The target is a putative peptidase of the M15 family, and the sequence used here may be a single domain of it. The site centers on a short helical stretch containing Pro51, Ile52 and Arg55, followed by a loop running from Lys56 to Ser58. It also takes in the segment from Asp7 to Cys13 and the aromatic residues Trp118 and Tyr120.

Target sequence: MTYFSDDELRCQCGCGELKFDDGVRAKLDELREQMGKPLPVTSGYRCPDHPIESRKESGPGAHSTGLAVDIGVQGKDAHRLVALAILSDCPRIGINQKGGARFIHLDWDYTRPGPTIWSY

The binder is a nanobody, numbered sequentially along its chain rather than by an antibody scheme.

Starting design: DVQLVESGGGLVQAGGSLGLSCAASGTLKDDSDMGWYRQAPGKQREMVATSDSRGNPIYADSAKGRFTISRDNAKNTVYLQMNSLKPEDTAVYYCNYFYLTEDDHPIQYWGQGTQVTVSS

This is the structural model for those sequences.
């Protein structure tokens, strides 16, 4: 079952590009199924010209490879999502659970250091 | 945390103009980007314009030539002047504030949004 639309995974810079990995999309569908409730995507693919990516000193990040997603969950839903991601061997997890724009970053970019968890 | 308050939205006739403003407060960074995204009903939120801390802008293609972003660092405020408005500019306009950590991780904040409606 596919739970995530192209629109919610598309780059938000206005380029209209969606270079999101099909394998990662399948992993997200499995996580969504296990969670049993919607997982709001706050950011999917980001092209190299996206304002965030273009500012990175080290070059475009994992969102530009189409292997990363930010999920707008907090509290117990964030706790459960992280647990499920670890159990399914997601290699890279970023934790932003402060303030009003809380999310969990997940990526399967094996060209980057991992497995790891970081906080924002 | 950073708080963002948008103002200046409203109803305007096609061909008209509106100015938006967004004031940032809280724990602000000297090297930050501020900008505007918009979301029309049934569409993904998309970038309209951004400005880095030095005032260098990035515009979406749909905004070039009609919209001007500017920034007052003393007031921590970003402005969007919208001219030659079209019905397709109708959307909720969201202020965005972001900065990068030393590890190039983005931290973002969003306003509640202000409605712009362009009648034909």
């Amino acid at each position: 079952m596919t739970y995530f639309s192209d629109d919610e995974l598309r780059c938000q810079c206005g380029c209209g590009e969606l270079k999101f990995d099909d394998g990662v999309r399948a992993k997200l569908d499995e996580l969504r199924e296990q969670m049993g409730k919607p997982l709001p995507v706050t950011s999917g693919y980001r092209c190299p010209d996206h304002p965030i990516e273009s500012r990175k000193e080290s070059g475009p990040g994992a969102h530009s490879t189409g292997l990363a997603v930010d999920i707008g969950v907090q509290g117990k839903d964030a706790h459960r999502l992280v647990a499920l991601a670890i159990l399914s061997d997601c290699p890279r997890i970023g934790i932003n659970q402060k303030g009003g724009a809380r999310f969990i970053h997940l990526d399967w970019d094996y060209t980057r250091p991992g497995p790891t968890i970081w906080s924002y | 945390d950073v708080q963002l308050v948008e103002s200046g939205g409203g109803l305007v006739q096609a061909g008209g103009s509106l100015g938006l403003s967004c004031a940032a407060s809280g724990t602000l960074k000297d090297d930050s980007d501020m900008g505007w995204y918009r979301q029309a009903p049934g569409k993904q939120r998309e970038m309209v314009a951004t400005s880095d801390s030095r005032g260098n802008p990035i515009y979406a293609d749909s905004a070039k030539g009609r919209f001007t972003i500017s920034r007052d660092n003393a007031k921590n405020t970003v402005y969007l002047q919208m001219n030659s408005l079209k019905p397709e500019d109708t959307a909720v306009y969201y202020c965005n504030y972001f900065y990068l950590t030393e590890d190039d991780h983005p931290i973002q904040y969003w306003g509640q949004g202000t409605q712009v409606t362009v009648s034909s």

In the starting design, the binder's CDR1 faces target Arg55, CDR2 sits beside target Pro51, and CDR3 stretches from the helix to target Tyr120. Binder framework residues Gln44 and Met47 meet the target's N-terminal segment. Every structure and outcome here is computed, and none rests on a measured affinity. Each mutant is made from the running best, initially the starting design, and compared with it.

In the p.Asp33Trp mutant, predicted recognition of the target is far poorer than in the running best. Asp33, in the binder's CDR1, lies against target Arg55 and forms a salt bridge with it. Tryptophan has no charge to offer and needs much more room. The mutant cannot be placed on the target with confidence, so either change could be responsible.

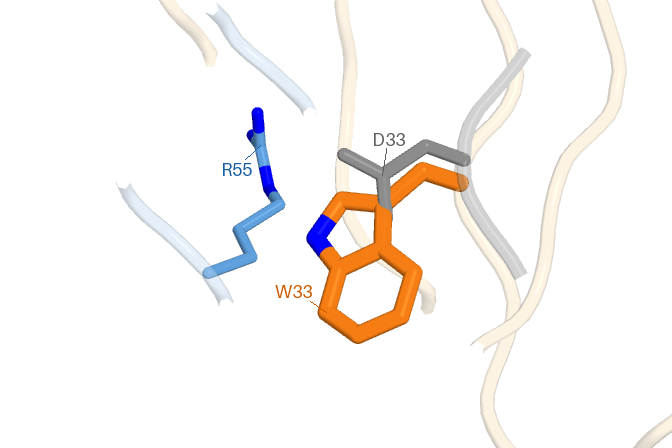
The p.Asp33Trp mutation beside target Arg55, with the old side chain in gray, the new one in orange and target residues in blue. Throughout, dashed lines are the polar contacts of just the one model drawn; the text follows the consensus of the predictions, so the two can differ.

What p.Thr50Leu does to predicted binding is reduce it. This CDR2 position of the binder rests against target Pro51 as either threonine or leucine. A more hydrophobic side chain gains no new partner here, and the contacts do not explain the loss.

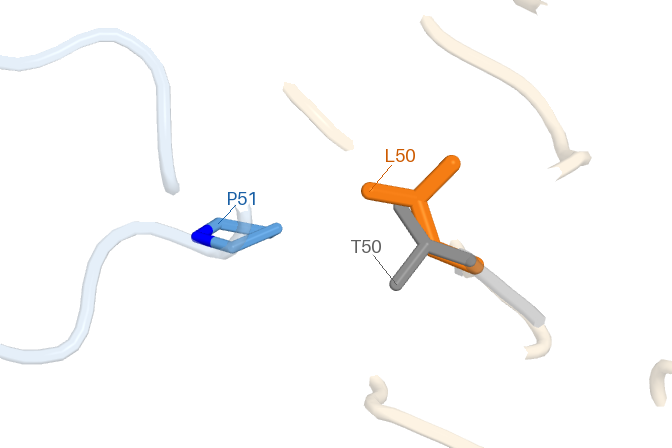
The p.Thr50Leu mutation with target Pro51.

Modelled binding with p.His105Gly worsens sharply. His105, in the binder's CDR3, sets its ring against target Trp118 and Tyr120. Glycine removes that ring and makes the backbone more flexible, and no reliable binding arrangement emerges. The aromatic patch probably needs a side chain to cover it.

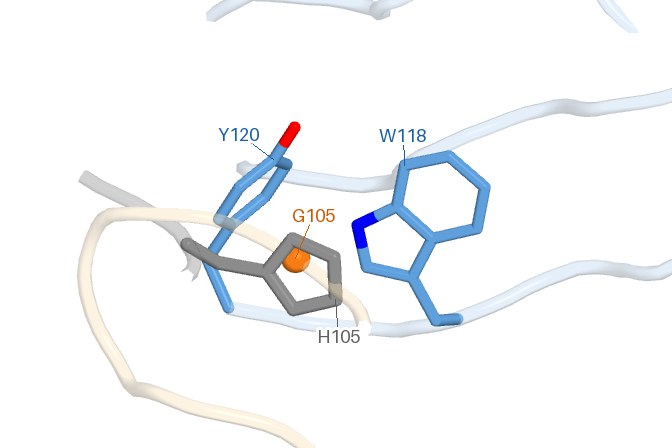
The p.His105Gly mutation with target Trp118 and Tyr120.

The mutant combining p.Asp104Leu and p.Pro106Gln loses heavily to the running best on predicted affinity. In the binder's CDR3, Asp104 leans on target Lys56 and hydrogen bonds to the backbone of target Glu57 and Ser58, as well as to the Ser58 side chain, while Pro106 touches target Ile52. Leucine cannot make those side-chain bonds, and glutamine brings a polar group to a hydrophobic neighbor. The mutant's position on the target is uncertain, and the two effects cannot be separated.

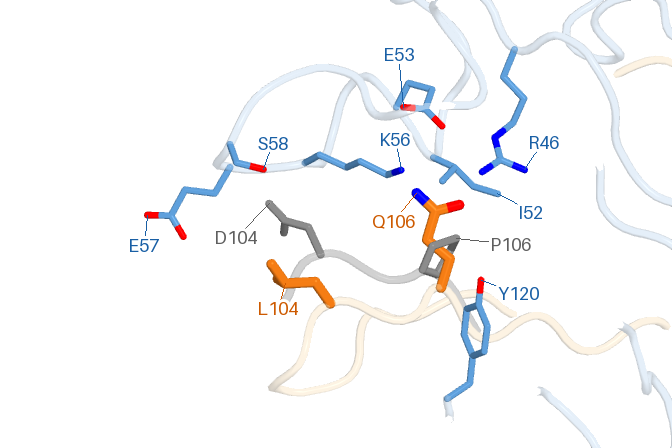
The p.Asp104Leu and p.Pro106Gln mutations, laid onto the earlier design's pose, with target residues including Ile52, Lys56, Glu57 and Ser58.

If the binder carries p.Ile58Arg and p.Pro106Ala, it is expected to bind the target more strongly. Ile58, in CDR2, only grazes target Pro51 and Ser54. Arginine lies along that proline and hydrogen bonds to target Ser54 and the backbone of target Asp49, a good use of a long side chain with a polar tip. Binder Ala106 keeps the contact with target Ile52. Elsewhere, hydrogen bonds appear from binder Asp1 to the backbone of target Gly100 and from the backbone of binder Asp104 to target Lys56. This comparison cannot divide the credit, and both mutations pass into the running best.

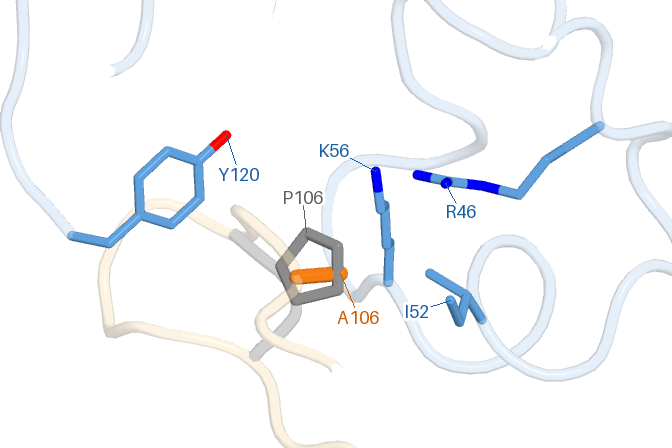
The p.Pro106Ala mutation with target Arg46, Ile52, Lys56 and Tyr120.

Introducing p.Thr50Phe leaves predicted affinity about where it is. The ring meets target Pro51, as threonine does. Binder Met47 moves its backbone hydrogen bond from target Gln12 to Cys13, binder Gln44 loses its bond to the backbone of target Arg10, and binder Gln108 leaves target Ile52. Since phenylalanine is tolerated, bulk alone is unlikely to explain the earlier leucine result, although the background now differs. The running best keeps Thr50.

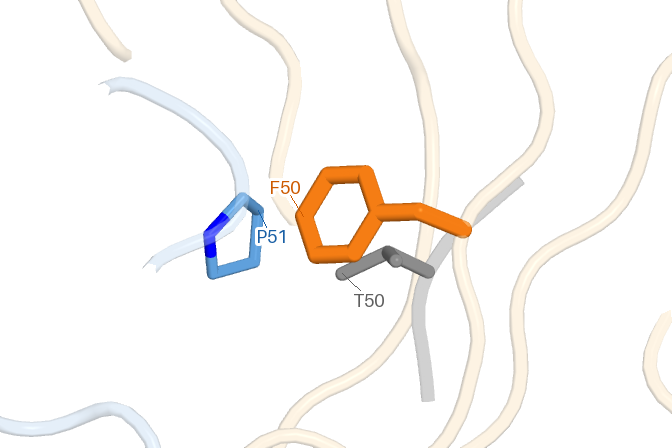
The p.Thr50Phe mutation with target Pro51.

With p.His105Val, computed recognition of the target is far poorer than in the running best. Valine still touches target Tyr120 but loses the contact that histidine makes with target Trp118. A short, branched side chain seems unable to span the two rings.

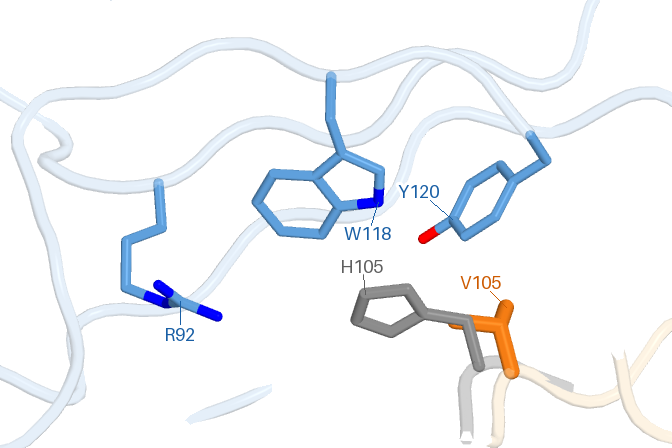
The p.His105Val mutation with target Arg92, Trp118 and Tyr120.

The effect of p.Asp33Tyr is to reduce predicted binding. Tyrosine stays against target Arg55 but cannot form aspartate's salt bridge. The binder also loses the Asp31 salt bridge and the Phe98 contact to that arginine, and its own Arg58 now lies close to the like charge. Together with the tryptophan result, this suggests that an aromatic ring is a poor substitute for a small acid here.

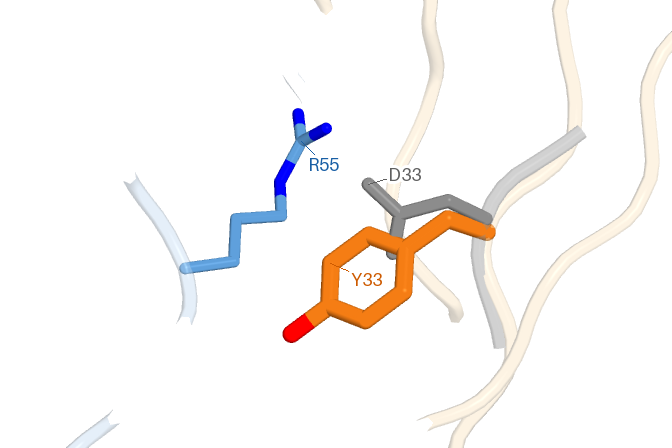
The p.Asp33Tyr mutation with target Arg55.

With p.Phe98Trp and p.Leu100Arg together, modelled binding worsens greatly. Both positions belong to the binder's CDR3, where Phe98 covers target Pro51, Ile52 and Arg55, and Leu100 lies against target Arg55 and Lys56. No dependable complex is predicted for the mutant. Tryptophan may crowd the helix, and arginine may be repelled by its basic neighbors, but neither is tested alone.

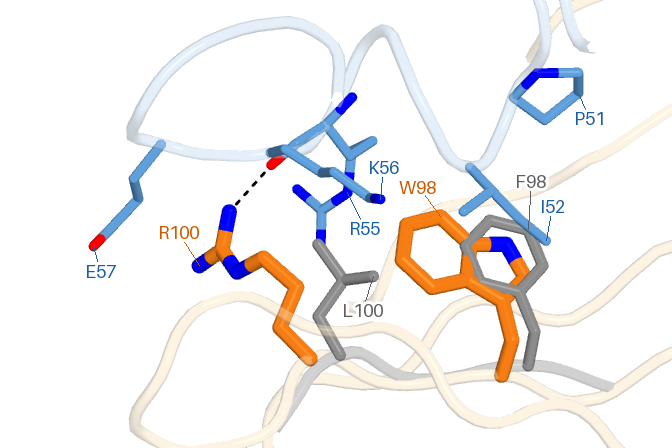
The p.Phe98Trp and p.Leu100Arg mutations with target Pro51, Ile52, Arg55, Lys56 and Glu57.

Against the running best, the p.Ile107Leu mutant wins on predicted affinity. At this CDR3 position, isoleucine touches only target Tyr120. Leucine keeps that contact and also reaches Asn96 and Phe103 on the target's strands. The two side chains are the same size, but leucine branches farther from the backbone, which appears to fit this largely aromatic surface better. Leu107 joins the running best.

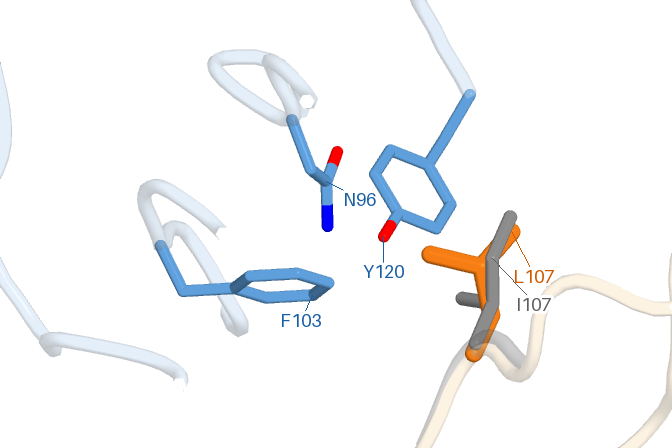
The p.Ile107Leu mutation with target Asn96, Phe103 and Tyr120.

Given p.His105Leu, the binder is expected to hold the target less strongly. In the current running best, His105 hydrogen bonds to target Trp118 besides lying against it and Tyr120. Leucine touches both rings but cannot make the bond, and the backbone of binder Asp104 also loses its bond to target Lys56. The penalty is smaller than with glycine or valine, suggesting that reach supplies part of histidine's value and its polar ring the rest.

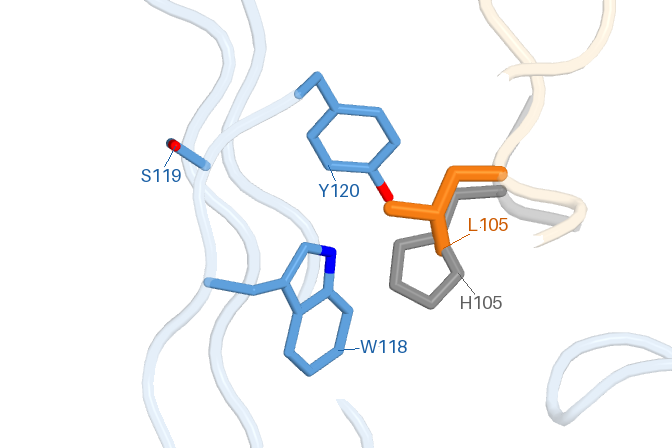
The p.His105Leu mutation with target Trp118, Ser119 and Tyr120.

Introducing p.Asp31Tyr and p.Thr50Phe keeps predicted affinity roughly unchanged. Asp31, in the binder's CDR1, forms a salt bridge with target Arg55, whereas tyrosine finds no lasting partner. Binder Phe50 again rests on target Pro51, and binder Gln44 loses its bond to the backbone of target Arg10 and its contact with target Gln12. Because p.Thr50Phe alone was also neutral, the Asp31 salt bridge looks more dispensable than that of Asp33. Neither mutation is carried forward.

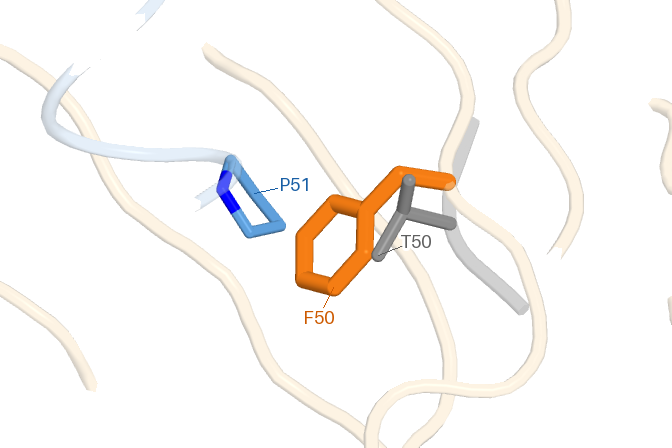
The p.Thr50Phe mutation with target Pro51.

In the p.Asp104Glu mutant, predicted recognition of the target improves over the running best. Glutamate preserves aspartate's hydrogen bonds to target Ser58 and to the backbone of target Glu57 and Ser58. It still lies against target Lys56 and now also against Glu57, although the backbone hydrogen bond to Lys56 is gone. The extra methylene probably lets the same acidic group hold the loop while covering more of it. The running best takes on Glu104.

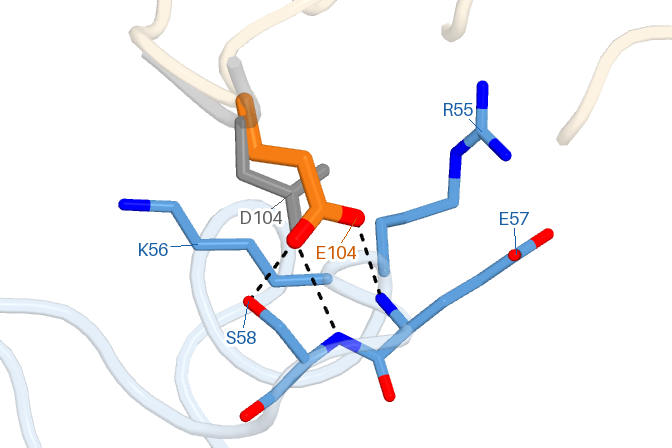
The p.Asp104Glu mutation with target Arg55, Lys56, Glu57 and Ser58.

What p.Ala106Pro does to computed binding is reduce it steeply. This restores the binder's starting residue, and since both alanine and proline touch target Ile52, the contacts do not account for the drop. Proline may restrict the CDR3 backbone in a way that hinders its neighbors. Alanine is clearly preferred in this background, which suggests that it contributed to the earlier gain alongside binder Arg58.

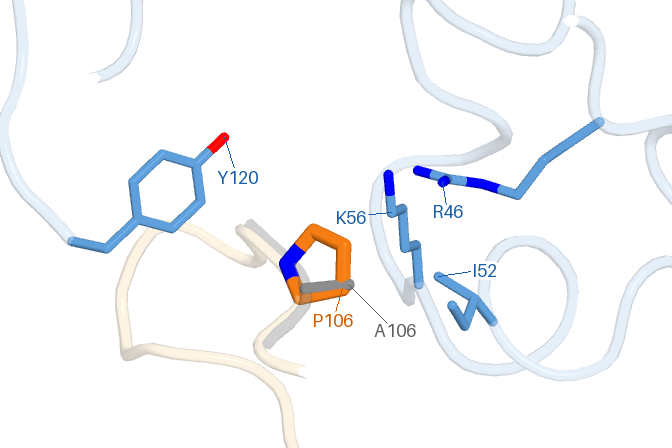
The p.Ala106Pro mutation with target Arg46, Ile52, Lys56 and Tyr120.

Predicted binding with p.Leu100Tyr worsens by a wide margin. Binder Leu100 nestles against target Arg55 and Lys56, whose long side chains have hydrocarbon stems suited to an aliphatic partner. With tyrosine, the binder has no well-defined placement. The longer, rigid ring may not fit the space, and excess length could also apply to the arginine tried here earlier.

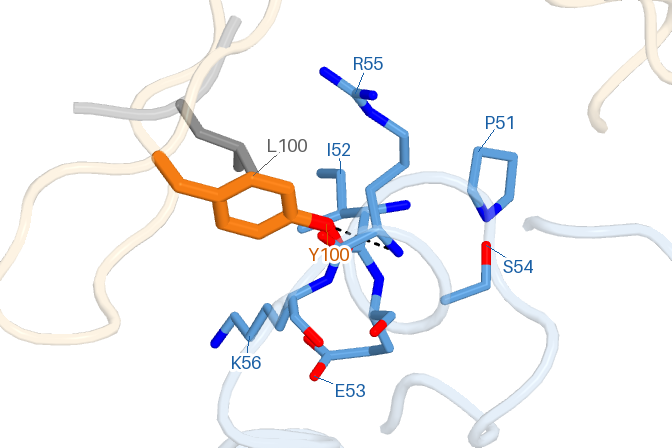
The p.Leu100Tyr mutation with the target stretch from Pro51 to Lys56.

Against the running best, the mutant with p.Ser32Asn and p.Arg58Lys roughly ties on predicted affinity. Ser32, in the binder's CDR1, has no consistent contact, and asparagine merely brushes target Arg55. Binder Lys58 retains arginine's hydrogen bonds to target Ser54 and the backbone of target Asp49, but gives up the contact with target Pro51. Either long, basic donor seems to serve, unless the two mutations offset each other. The running best is unchanged.

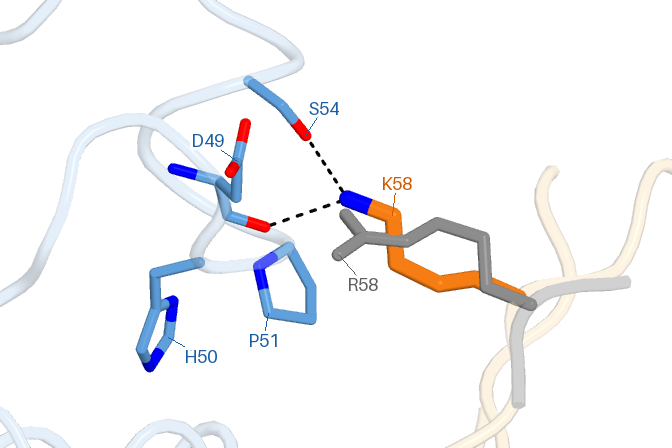
The p.Arg58Lys mutation with target Asp49, His50, Pro51 and Ser54.

If the binder carries p.Phe98Leu, it is expected to bind the target much less strongly. Phenylalanine spreads across target Pro51, Ile52 and Arg55, and with leucine the complex can no longer be modelled convincingly. Hydrophobicity alone appears insufficient, perhaps because a flat ring suits the surfaces of proline and arginine.

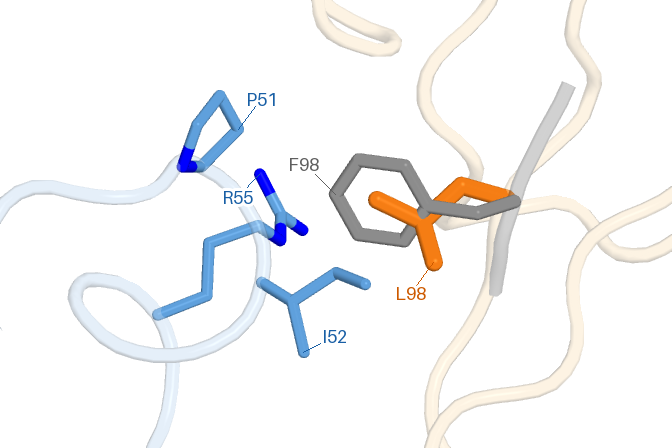
The p.Phe98Leu mutation with target Pro51, Ile52 and Arg55.

Introducing p.Ala106Ile greatly lowers predicted affinity. Alanine meets target Ile52 with just a methyl group, and the isoleucine mutant settles into no trustworthy arrangement. Read alongside proline and the glutamine-containing double mutant, this suggests that the position has little room for a larger side chain.

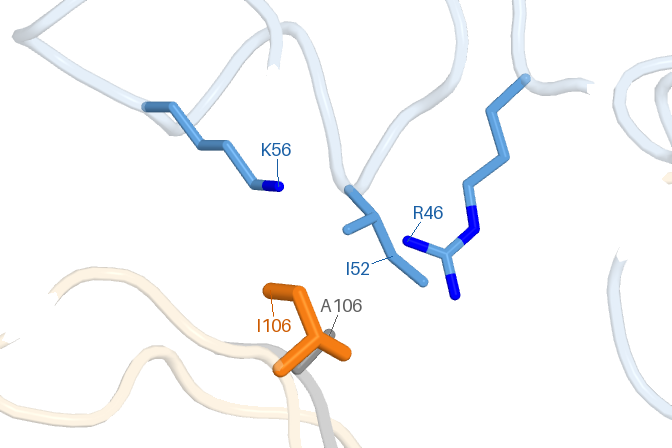
The p.Ala106Ile mutation with target Arg46, Ile52 and Lys56.

In the p.Phe98Val mutant, modelled recognition of the target is far poorer than in the running best. Valine keeps the contact with target Ile52 but reaches neither Pro51 nor Arg55. Binder Met47 now touches that proline, and the backbone of binder Asp31 bonds to that arginine. Meanwhile, binder Tyr37 leaves target Gln12 and binder Leu107 leaves target Phe103. The spread of these changes suggests that Phe98 helps seat the whole binder.

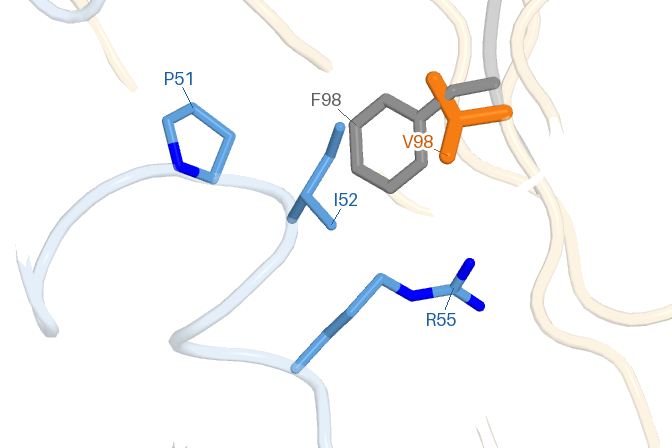
The p.Phe98Val mutation with target Pro51, Ile52 and Arg55.

The best design overall carries p.Ile58Arg, p.Asp104Glu, p.Pro106Ala and p.Ile107Leu. It is predicted to bind far better than the starting design, and its interface is modelled with confidence.

Final design: DVQLVESGGGLVQAGGSLGLSCAASGTLKDDSDMGWYRQAPGKQREMVATSDSRGNPRYADSAKGRFTISRDNAKNTVYLQMNSLKPEDTAVYYCNYFYLTEDEHALQYWGQGTQVTVSS

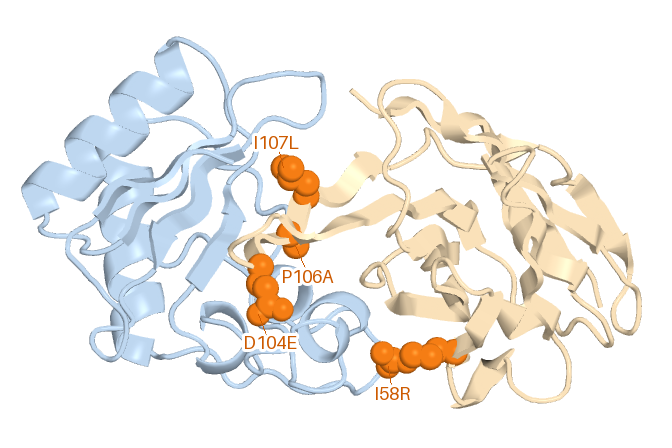
The whole final complex, with the target in pale blue, the binder in pale orange and the side chains that differ from the start as orange spheres.

For this target, the predictions favor a binder whose CDR3 closely fits the helix and the neighboring aromatic patch. On the binder, they call for phenylalanine at 98 to cover target Pro51, Ile52 and Arg55, and leucine at 100 against target Arg55 and Lys56. Position 104 does best with glutamate bonding to the target's Glu57 and Ser58 loop, and 105 with histidine spanning target Trp118 and Tyr120. Alanine is preferred at 106 beside target Ile52, and leucine at 107 to reach target Asn96, Phe103 and Tyr120.

Outside CDR3, the predictions favor aspartate at binder position 33 to pair with target Arg55, and are consistent with arginine or lysine at 58 to bond to target Asp49 and Ser54. Binder positions 31 and 32 appear more forgiving, and 50 accepts threonine or phenylalanine but fares worse with leucine. The framework contacts with the target's N-terminal segment are not directly tested. On the binder, the choices to avoid are aromatic rings at 33, aliphatic replacements at 98, tyrosine and probably arginine at 100, glycine or aliphatic side chains at 105, and proline or added bulk at 106.